Interviewer: The target is a DUF2188 domain-containing protein from Variovorax: MDELVEFPHGGWSFLCSAEQLPSGEFQAVVRYRAPPGDDIRTLKIDPHAGGSRAEALERAKAMAMEWAKKRSQ

The starting antibody Fv, numbered sequentially along each chain, is: VH: QVQLQQWGAGLLKPSETLSLTCAVYGGSVSDEIWSWIRQPPGKGLEWIGEINLMGFKSYNPSLKSRVTMSVDTSKNQFSLKVSSVTAADTAVYFCARANVETITADVWGKGTTVTVSS VL: QSVLTQPPSASGTPGQRVSISCSGSSSNIGIKSVWWYQQLPGTAPKLLIFGKNQRPSGVPDRFSGSKSGTSASLAISGLRSEDEADYYCAAYDLSTNTTVFGTGTKVTVL

Predicted structure:
Amino acid sequence: MDELVEFPHGGWSFLCSAEQLPSGEFQAVVRYRAPPGDDIRTLKIDPHAGGSRAEALERAKAMAMEWAKKRSQ
Amino acid sequence: QVQLQQWGAGLLKPSETLSLTCAVYGGSVSDEIWSWIRQPPGKGLEWIGEINLMGFKSYNPSLKSRVTMSVDTSKNQFSLKVSSVTAADTAVYFCARANVETITADVWGKGTTVTVSS
Amino acid sequence: QSVLTQPPSASGTPGQRVSISCSGSSSNIGIKSVWWYQQLPGTAPKLLIFGKNQRPSGVPDRFSGSKSGTSASLAISGLRSEDEADYYCAAYDLSTNTTVFGTGTKVTVL
Repeated sequence: MDELVEFPHGGWSFLCSAEQLPSGEFQAVVRYRAPPGDDIRTLKIDPHAGGSRAEALERAKAMAMEWAKKRSQ
Repeated sequence: QVQLQQWGAGLLKPSETLSLTCAVYGGSVSDEIWSWIRQPPGKGLEWIGEINLMGFKSYNPSLKSRVTMSVDTSKNQFSLKVSSVTAADTAVYFCARANVETITADVWGKGTTVTVSS
Repeated sequence: QSVLTQPPSASGTPGQRVSISCSGSSSNIGIKSVWWYQQLPGTAPKLLIFGKNQRPSGVPDRFSGSKSGTSASLAISGLRSEDEADYYCAAYDLSTNTTVFGTGTKVTVL
């Protein structure tokens, strides 16, 4: 199973993931796809690791939505 | 049109901290990704790092332990600090906009020459 | 840090085509766009090529890029004396979340 979950939001093409740390806990990661080259760039890695894979993935989506909201302001 | 103006001390002694500032005109420091790049005399470009509006910072691994970047939204500026400088840090330092939509550094400052005495 | 490898120099006469190679890895050029800069002596770099072989406004179409595998190339057709400059490739490296520059190529117009 690929770690990257496509999450279109606010006109952005986000890629959200939960990356496993050596502790066994998961860290939220947000990437986005930039349209001219279809390139992927990391937008944020959540410094607060912890929780399950599903919880980290939902945190990544929340971070992506926060980015889109701040950008539109 | 976004334009960048940069400044900072140009002559340092070994072990001092390099401190440079870049002001953003014609745009908001909150809108893009901002980067610093350096070029030692007669050598190529070396990416130092970048920072975005979410506070995410990414640094060149070879410099990471000595580099701090920050943003001052009230002054519409972003800054670079490099601690514990040596002669190897002698270079022209550029600030740049790393355009969040094209993923390229497409607007550059004119550069600041920094010399670290040997 | 990873660097992208370029030849140190290239040369041609006016009107010729000059190509500059840029060699990277699967974590940068292999999966990312390559962009190119021109740096005239004493100036900041200027963006020439980005995205899928796109040029910023004001960059003539005689500058073009291509990419295959983990390598990329900048071509300058119809070489002119004002093209004498240093050229750098760049790419994002997803494995390190960093931007990497090429080692640079000095183009001389003979």

Designer: Every structure and binding effect we discuss is computed, not measured.

Interviewer: For binding to the target, is heavy I33→R an upgrade or a downgrade?

Designer: A large predicted downgrade, so the starting design stays. Heavy I33, in CDR-H1, rests against target R41. The variant cannot be placed reliably on the target, so repulsion between the two arginines is only a plausible explanation.

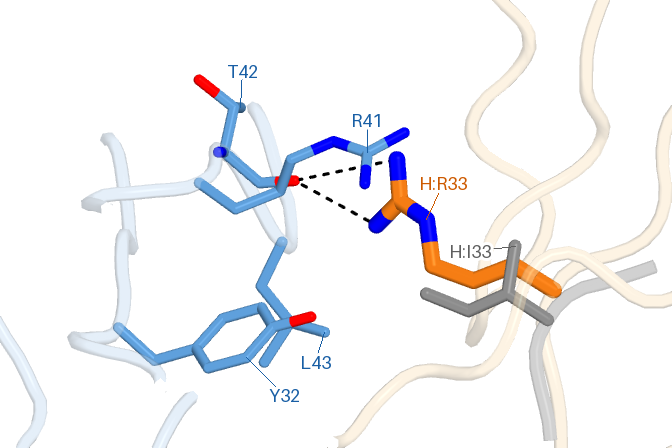
Heavy I33→R, with the old side chain gray, the new one orange, and target Y32, R41, T42 and L43 blue. These views use one predicted model apiece and draw its polar contacts as dashes; only those that persist from model to model count as bonds in the text.

Interviewer: Is the interaction likely to be reinforced by heavy A98→V?

Designer: Yes, it is predicted to be, and this becomes the best design so far. Either side chain at this CDR-H3 position only grazes target R41. Elsewhere, heavy M54, E101 and I103 gain packing against target L43, W12 and Y32 respectively, though heavy M54 loses a backbone hydrogen bond. The branched valine may help indirectly by shaping the loop.

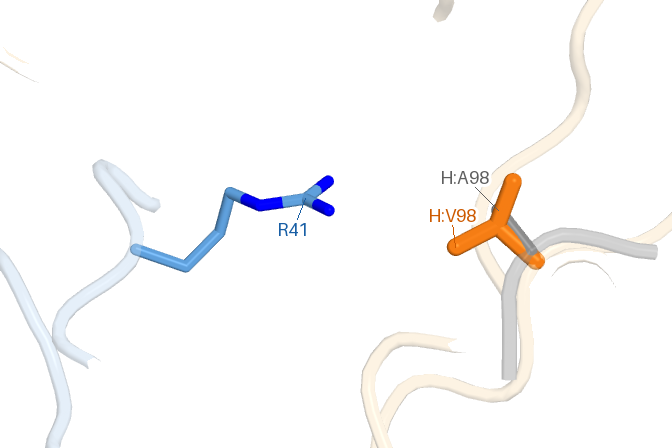
Heavy A98→V beside target R41.

Interviewer: Which way does binding move with heavy L53→I plus light N97→D?

Designer: Neither way in the prediction, so neither is kept. Isoleucine in CDR-H2 still lies against target W67, and aspartate in CDR-L3 still hydrogen-bonds to target T42. Each seems similar enough to do the same job.

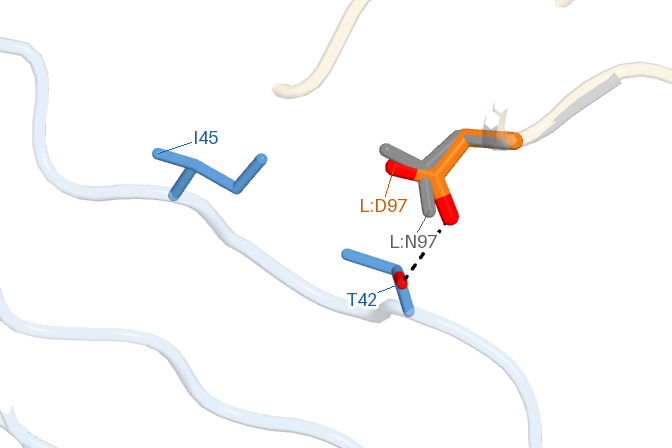
Light N97→D with target T42 and I45.

Interviewer: Is light S33→R with light Y92→Q an upgrade or a downgrade?

Designer: A steep computed downgrade, and both are dropped. Light S33 in CDR-L1 hydrogen-bonds to target D39, while light Y92 in CDR-L3 leans on target R41. Crowding the serine's site or removing the ring could hurt, but there is no dependable model of this complex, and the effects cannot be separated.

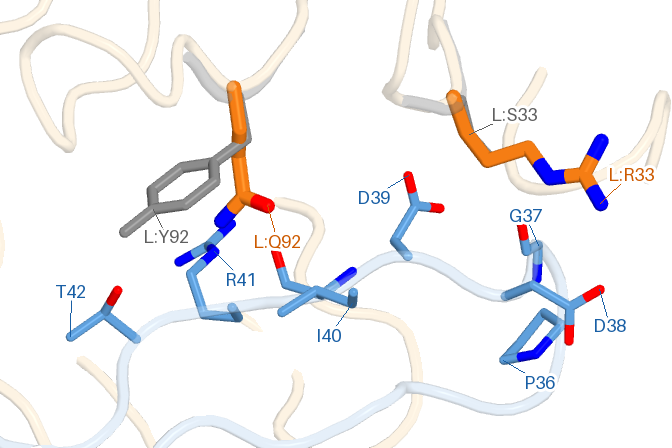
Light S33→R and Y92→Q laid onto the earlier design's pose, with target P36 through T42.

Interviewer: Is light K32→F likely to strengthen the interaction?

Designer: No, it is expected to undermine it, so lysine stays. Phenylalanine preserves this CDR-L1 position's packing against target D39 and I40, but its side chain cannot hydrogen-bond to the I40 backbone as lysine does. That loss may explain the decline.

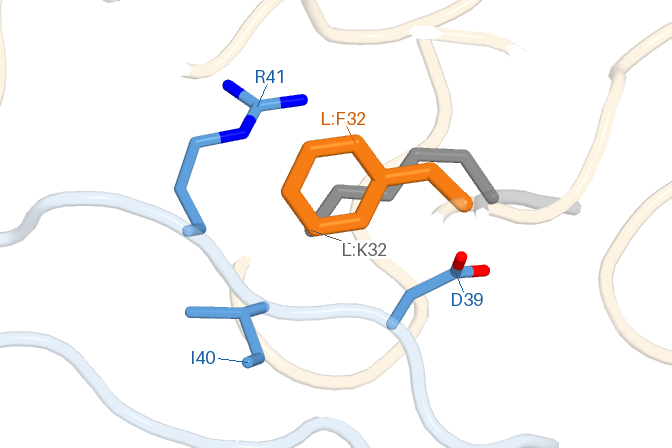
Light K32→F with target D39, I40 and R41.

Interviewer: In which direction does heavy M54→F shift binding?

Designer: No real shift is predicted, and methionine stays. Both side chains cover target L43, K44 and W67 from CDR-H2, suggesting that this patch accepts either a flexible or an aromatic hydrophobic group.

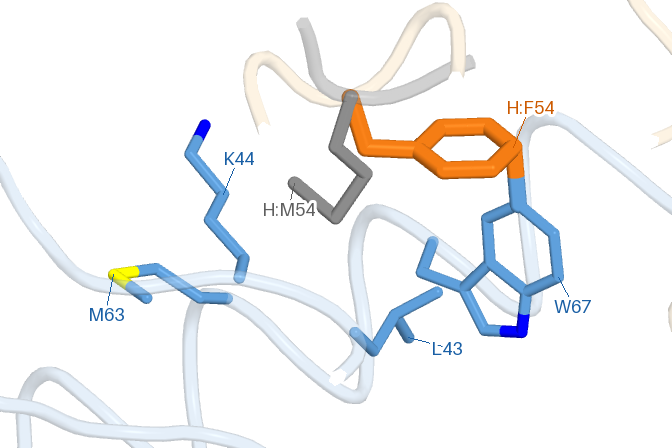
Heavy M54→F with target L43, K44, M63 and W67.

Interviewer: Is heavy I103→W a step up or down?

Designer: A step down in predicted binding, so it is set aside. Isoleucine in CDR-H3 touches target Y32, A34, D39 and R41. Tryptophan keeps those, reaches target L43 and adds hydrogen bonds to target D39 and R41. However, heavy E101 loses its salt bridge to target R71 and its packing against target W12. The bulky ring may gain its contacts at the expense of the rest of the loop.

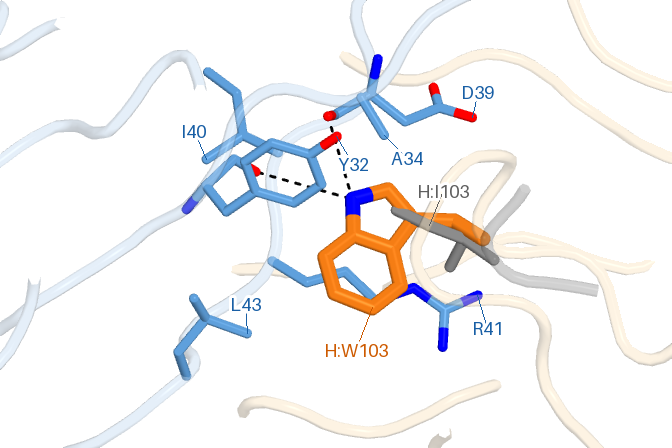
Heavy I103→W with target Y32, A34, D39, R41 and L43.

Interviewer: Would heavy I103→M reinforce the interaction?

Designer: No, modelled binding is left much as it is, and isoleucine remains. Methionine trades contact with target A34 for I40, and its backbone hydrogen-bonds to target R41. The flexible chain appears to fit without a net benefit.

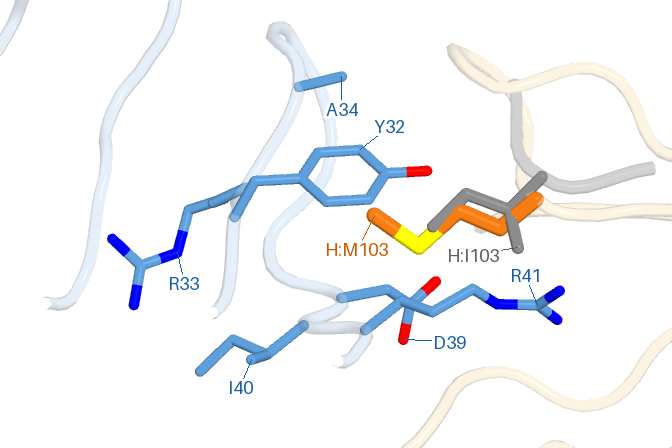
Heavy I103→M with target Y32, A34, D39, I40 and R41.

Interviewer: Which way does binding go with light K32→Q?

Designer: Upward, by prediction, so it joins heavy V98 in the best design so far. Glutamine keeps the contact with target D39 and the hydrogen bond to the target I40 backbone, though it no longer packs against I40. A neutral donor apparently suffices. Several heavy-chain contacts also come and go, including a new backbone hydrogen bond from heavy I103 to target R41, so the source of the gain is uncertain.

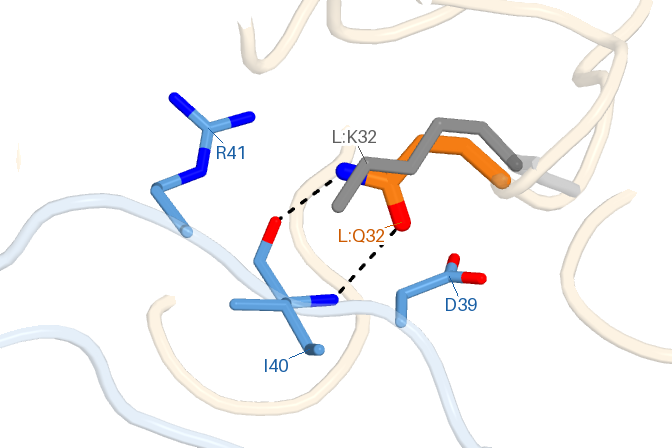
Light K32→Q with target D39, I40 and R41.

Interviewer: Is heavy I103→H an upgrade or a downgrade?

Designer: Neither; it is a predicted sideways move and is not kept. Histidine retains the contacts with target D39 and R41, adds packing against target Y32 and A34, and hydrogen-bonds to that tyrosine. Heavy L53 loses a backbone hydrogen bond to target K70, perhaps offsetting this.

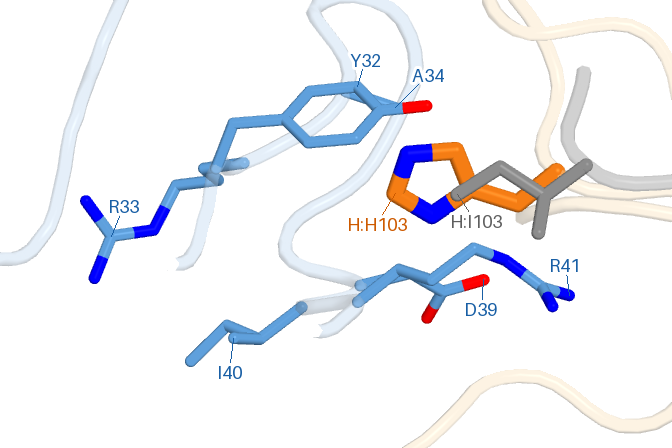
Heavy I103→H with target Y32, A34, D39 and R41.

Interviewer: Is the interaction likely to be reinforced by heavy I103→Q with light Q32→N?

Designer: Yes, computed binding improves, and both enter the best design so far. Heavy Q103 keeps isoleucine's contacts, touches target Y32, and adds hydrogen bonds to target R41 and the target D39 backbone. An amide both donates and accepts, which may suit this polar site. Light N32 makes the same contacts as glutamine with a shorter chain. Since they change together, neither gets sole credit.

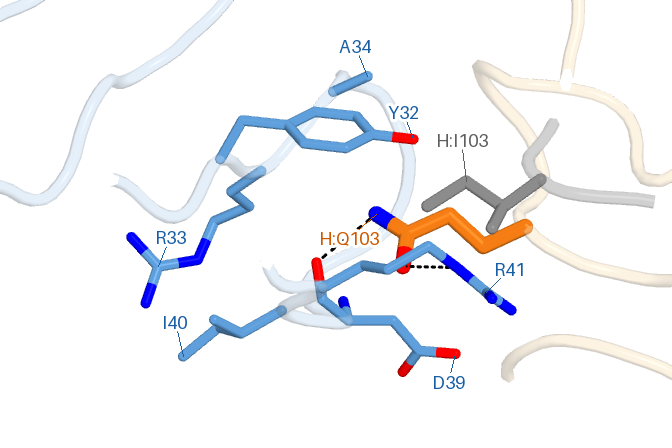
Heavy I103→Q with target Y32, D39 and R41.

Interviewer: What direction does binding take with light L94→I?

Designer: It stays about level in the prediction, so leucine remains. Both isomers touch target I40 from CDR-L3. Isoleucine gives up packing against target R41 and gains a backbone hydrogen bond to target R31, apparently an even trade.

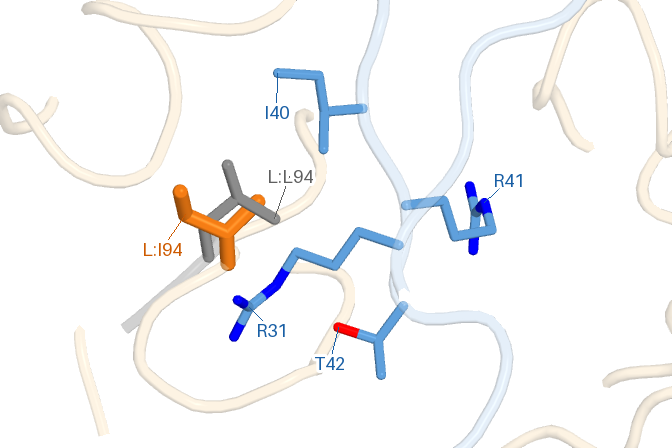
Light L94→I with target R31, I40, R41 and T42.

Interviewer: Does light Y92→V upgrade or downgrade binding?

Designer: It is a large predicted downgrade, so tyrosine stays. The ring lies against target R41, whereas valine scarcely reaches it. Heavy V100 also loses its packing and backbone hydrogen bond with target Y32. A broad ring alongside the arginine may help seat both chains.

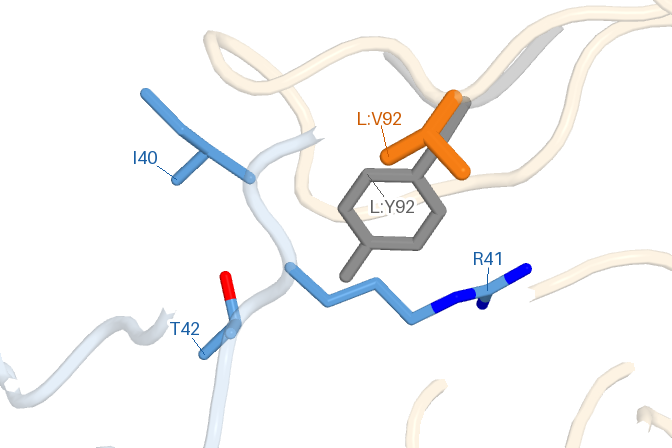
Light Y92→V with target I40, R41 and T42.

Interviewer: Would light N32→K with light Y92→H strengthen the interaction?

Designer: No, the pair is expected to undermine it severely and is dropped. Lysine keeps the hydrogen bond to the target I40 backbone but loses packing against target D39. Histidine still touches target R41, yet that arginine loses a hydrogen bond with heavy Q103 and contact with light L94. Disturbance around it may be responsible, though either substitution could contribute.

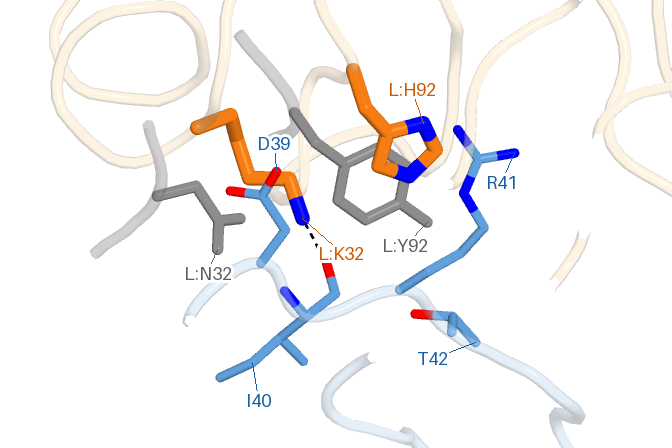
Light N32→K and Y92→H with target D39 through T42.

Interviewer: Which way does heavy Q103→N with light L94→S move binding?

Designer: No clear change is predicted, and neither is adopted. Asparagine hydrogen-bonds to target D39 and R41 but stops packing against target Y32 and R41. Serine replaces leucine's packing with a hydrogen bond to the target I40 backbone. The polar contacts may compensate for the lost surface.

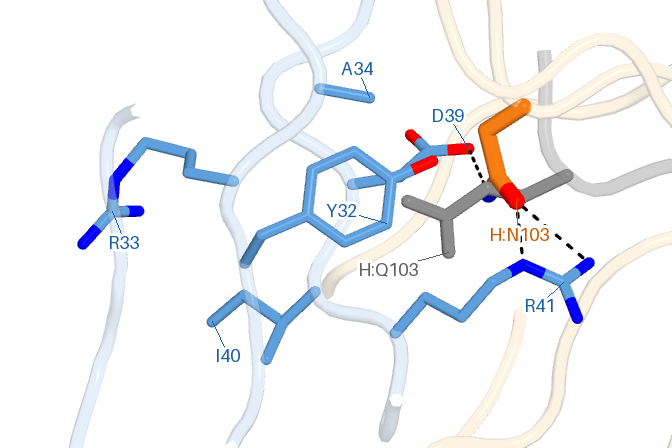
Heavy Q103→N with target Y32, D39 and R41.

Interviewer: Is heavy L53→Y an upgrade or a downgrade?

Designer: Neither, as modelled, so leucine stays. Leucine touches only target W67; tyrosine also hydrogen-bonds to it and reaches target K70 and R71. Other contacts shift both ways, and they do not clearly explain the lack of gain.

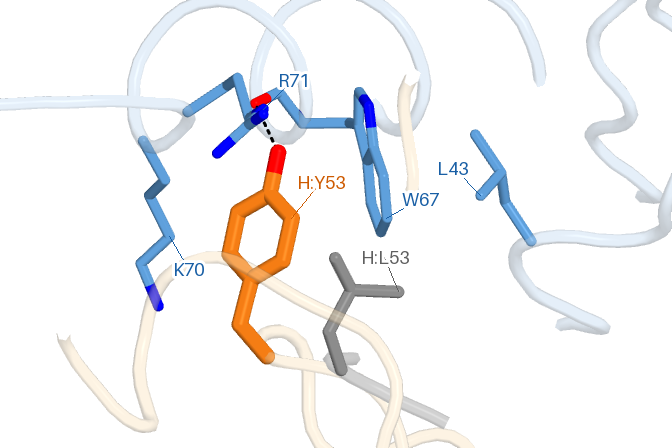
Heavy L53→Y with target L43, W67, K70 and R71.

Interviewer: Which design is best overall?

Designer: The one carrying heavy A98→V, heavy I103→Q and light K32→N. It is predicted to bind far better than the start, with a confidently modelled interface: VH: QVQLQQWGAGLLKPSETLSLTCAVYGGSVSDEIWSWIRQPPGKGLEWIGEINLMGFKSYNPSLKSRVTMSVDTSKNQFSLKVSSVTAADTAVYFCARVNVETQTADVWGKGTTVTVSS VL: QSVLTQPPSASGTPGQRVSISCSGSSSNIGINSVWWYQQLPGTAPKLLIFGKNQRPSGVPDRFSGSKSGTSASLAISGLRSEDEADYYCAAYDLSTNTTVFGTGTKVTVL

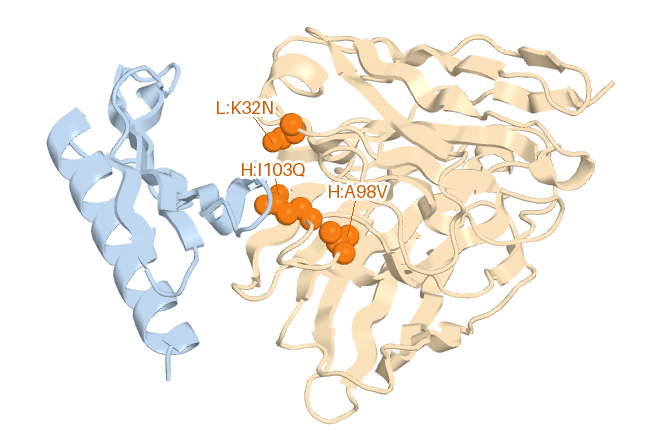
The final complex, with the target pale blue, the binder pale orange and the side chains that differ from the start as orange spheres.

Interviewer: What does this target want from a binder?

Designer: The predictions favor surrounding target R41 with an acid at heavy 50, tyrosine at light 92 and an amide at heavy 103. Beside it, they favor a neutral hydrogen-bond donor at light 32 for the target I40 backbone, with light S33 bonding to target D39. Valine is preferred to alanine at heavy 98, despite little direct contact.

Hydrophobic side chains at heavy 53, 54 and 56 cover target W67 and the T42 to I45 strand, and heavy V100 meets target W12 and Y32. Salt bridges join heavy E101 to target R71 and light K52 to target D38. Heavy 50, 56, 100 and 101 and light 52 are never varied, so their roles rest on modelled contacts alone.

Heavy 53 and 54 and light 94 and 97 tolerate the alternatives tried. The predictions argue against arginine at heavy 33, tryptophan at heavy 103, phenylalanine at light 32 and shrinking light Y92. Extra contacts at one position are no assurance of better predicted binding.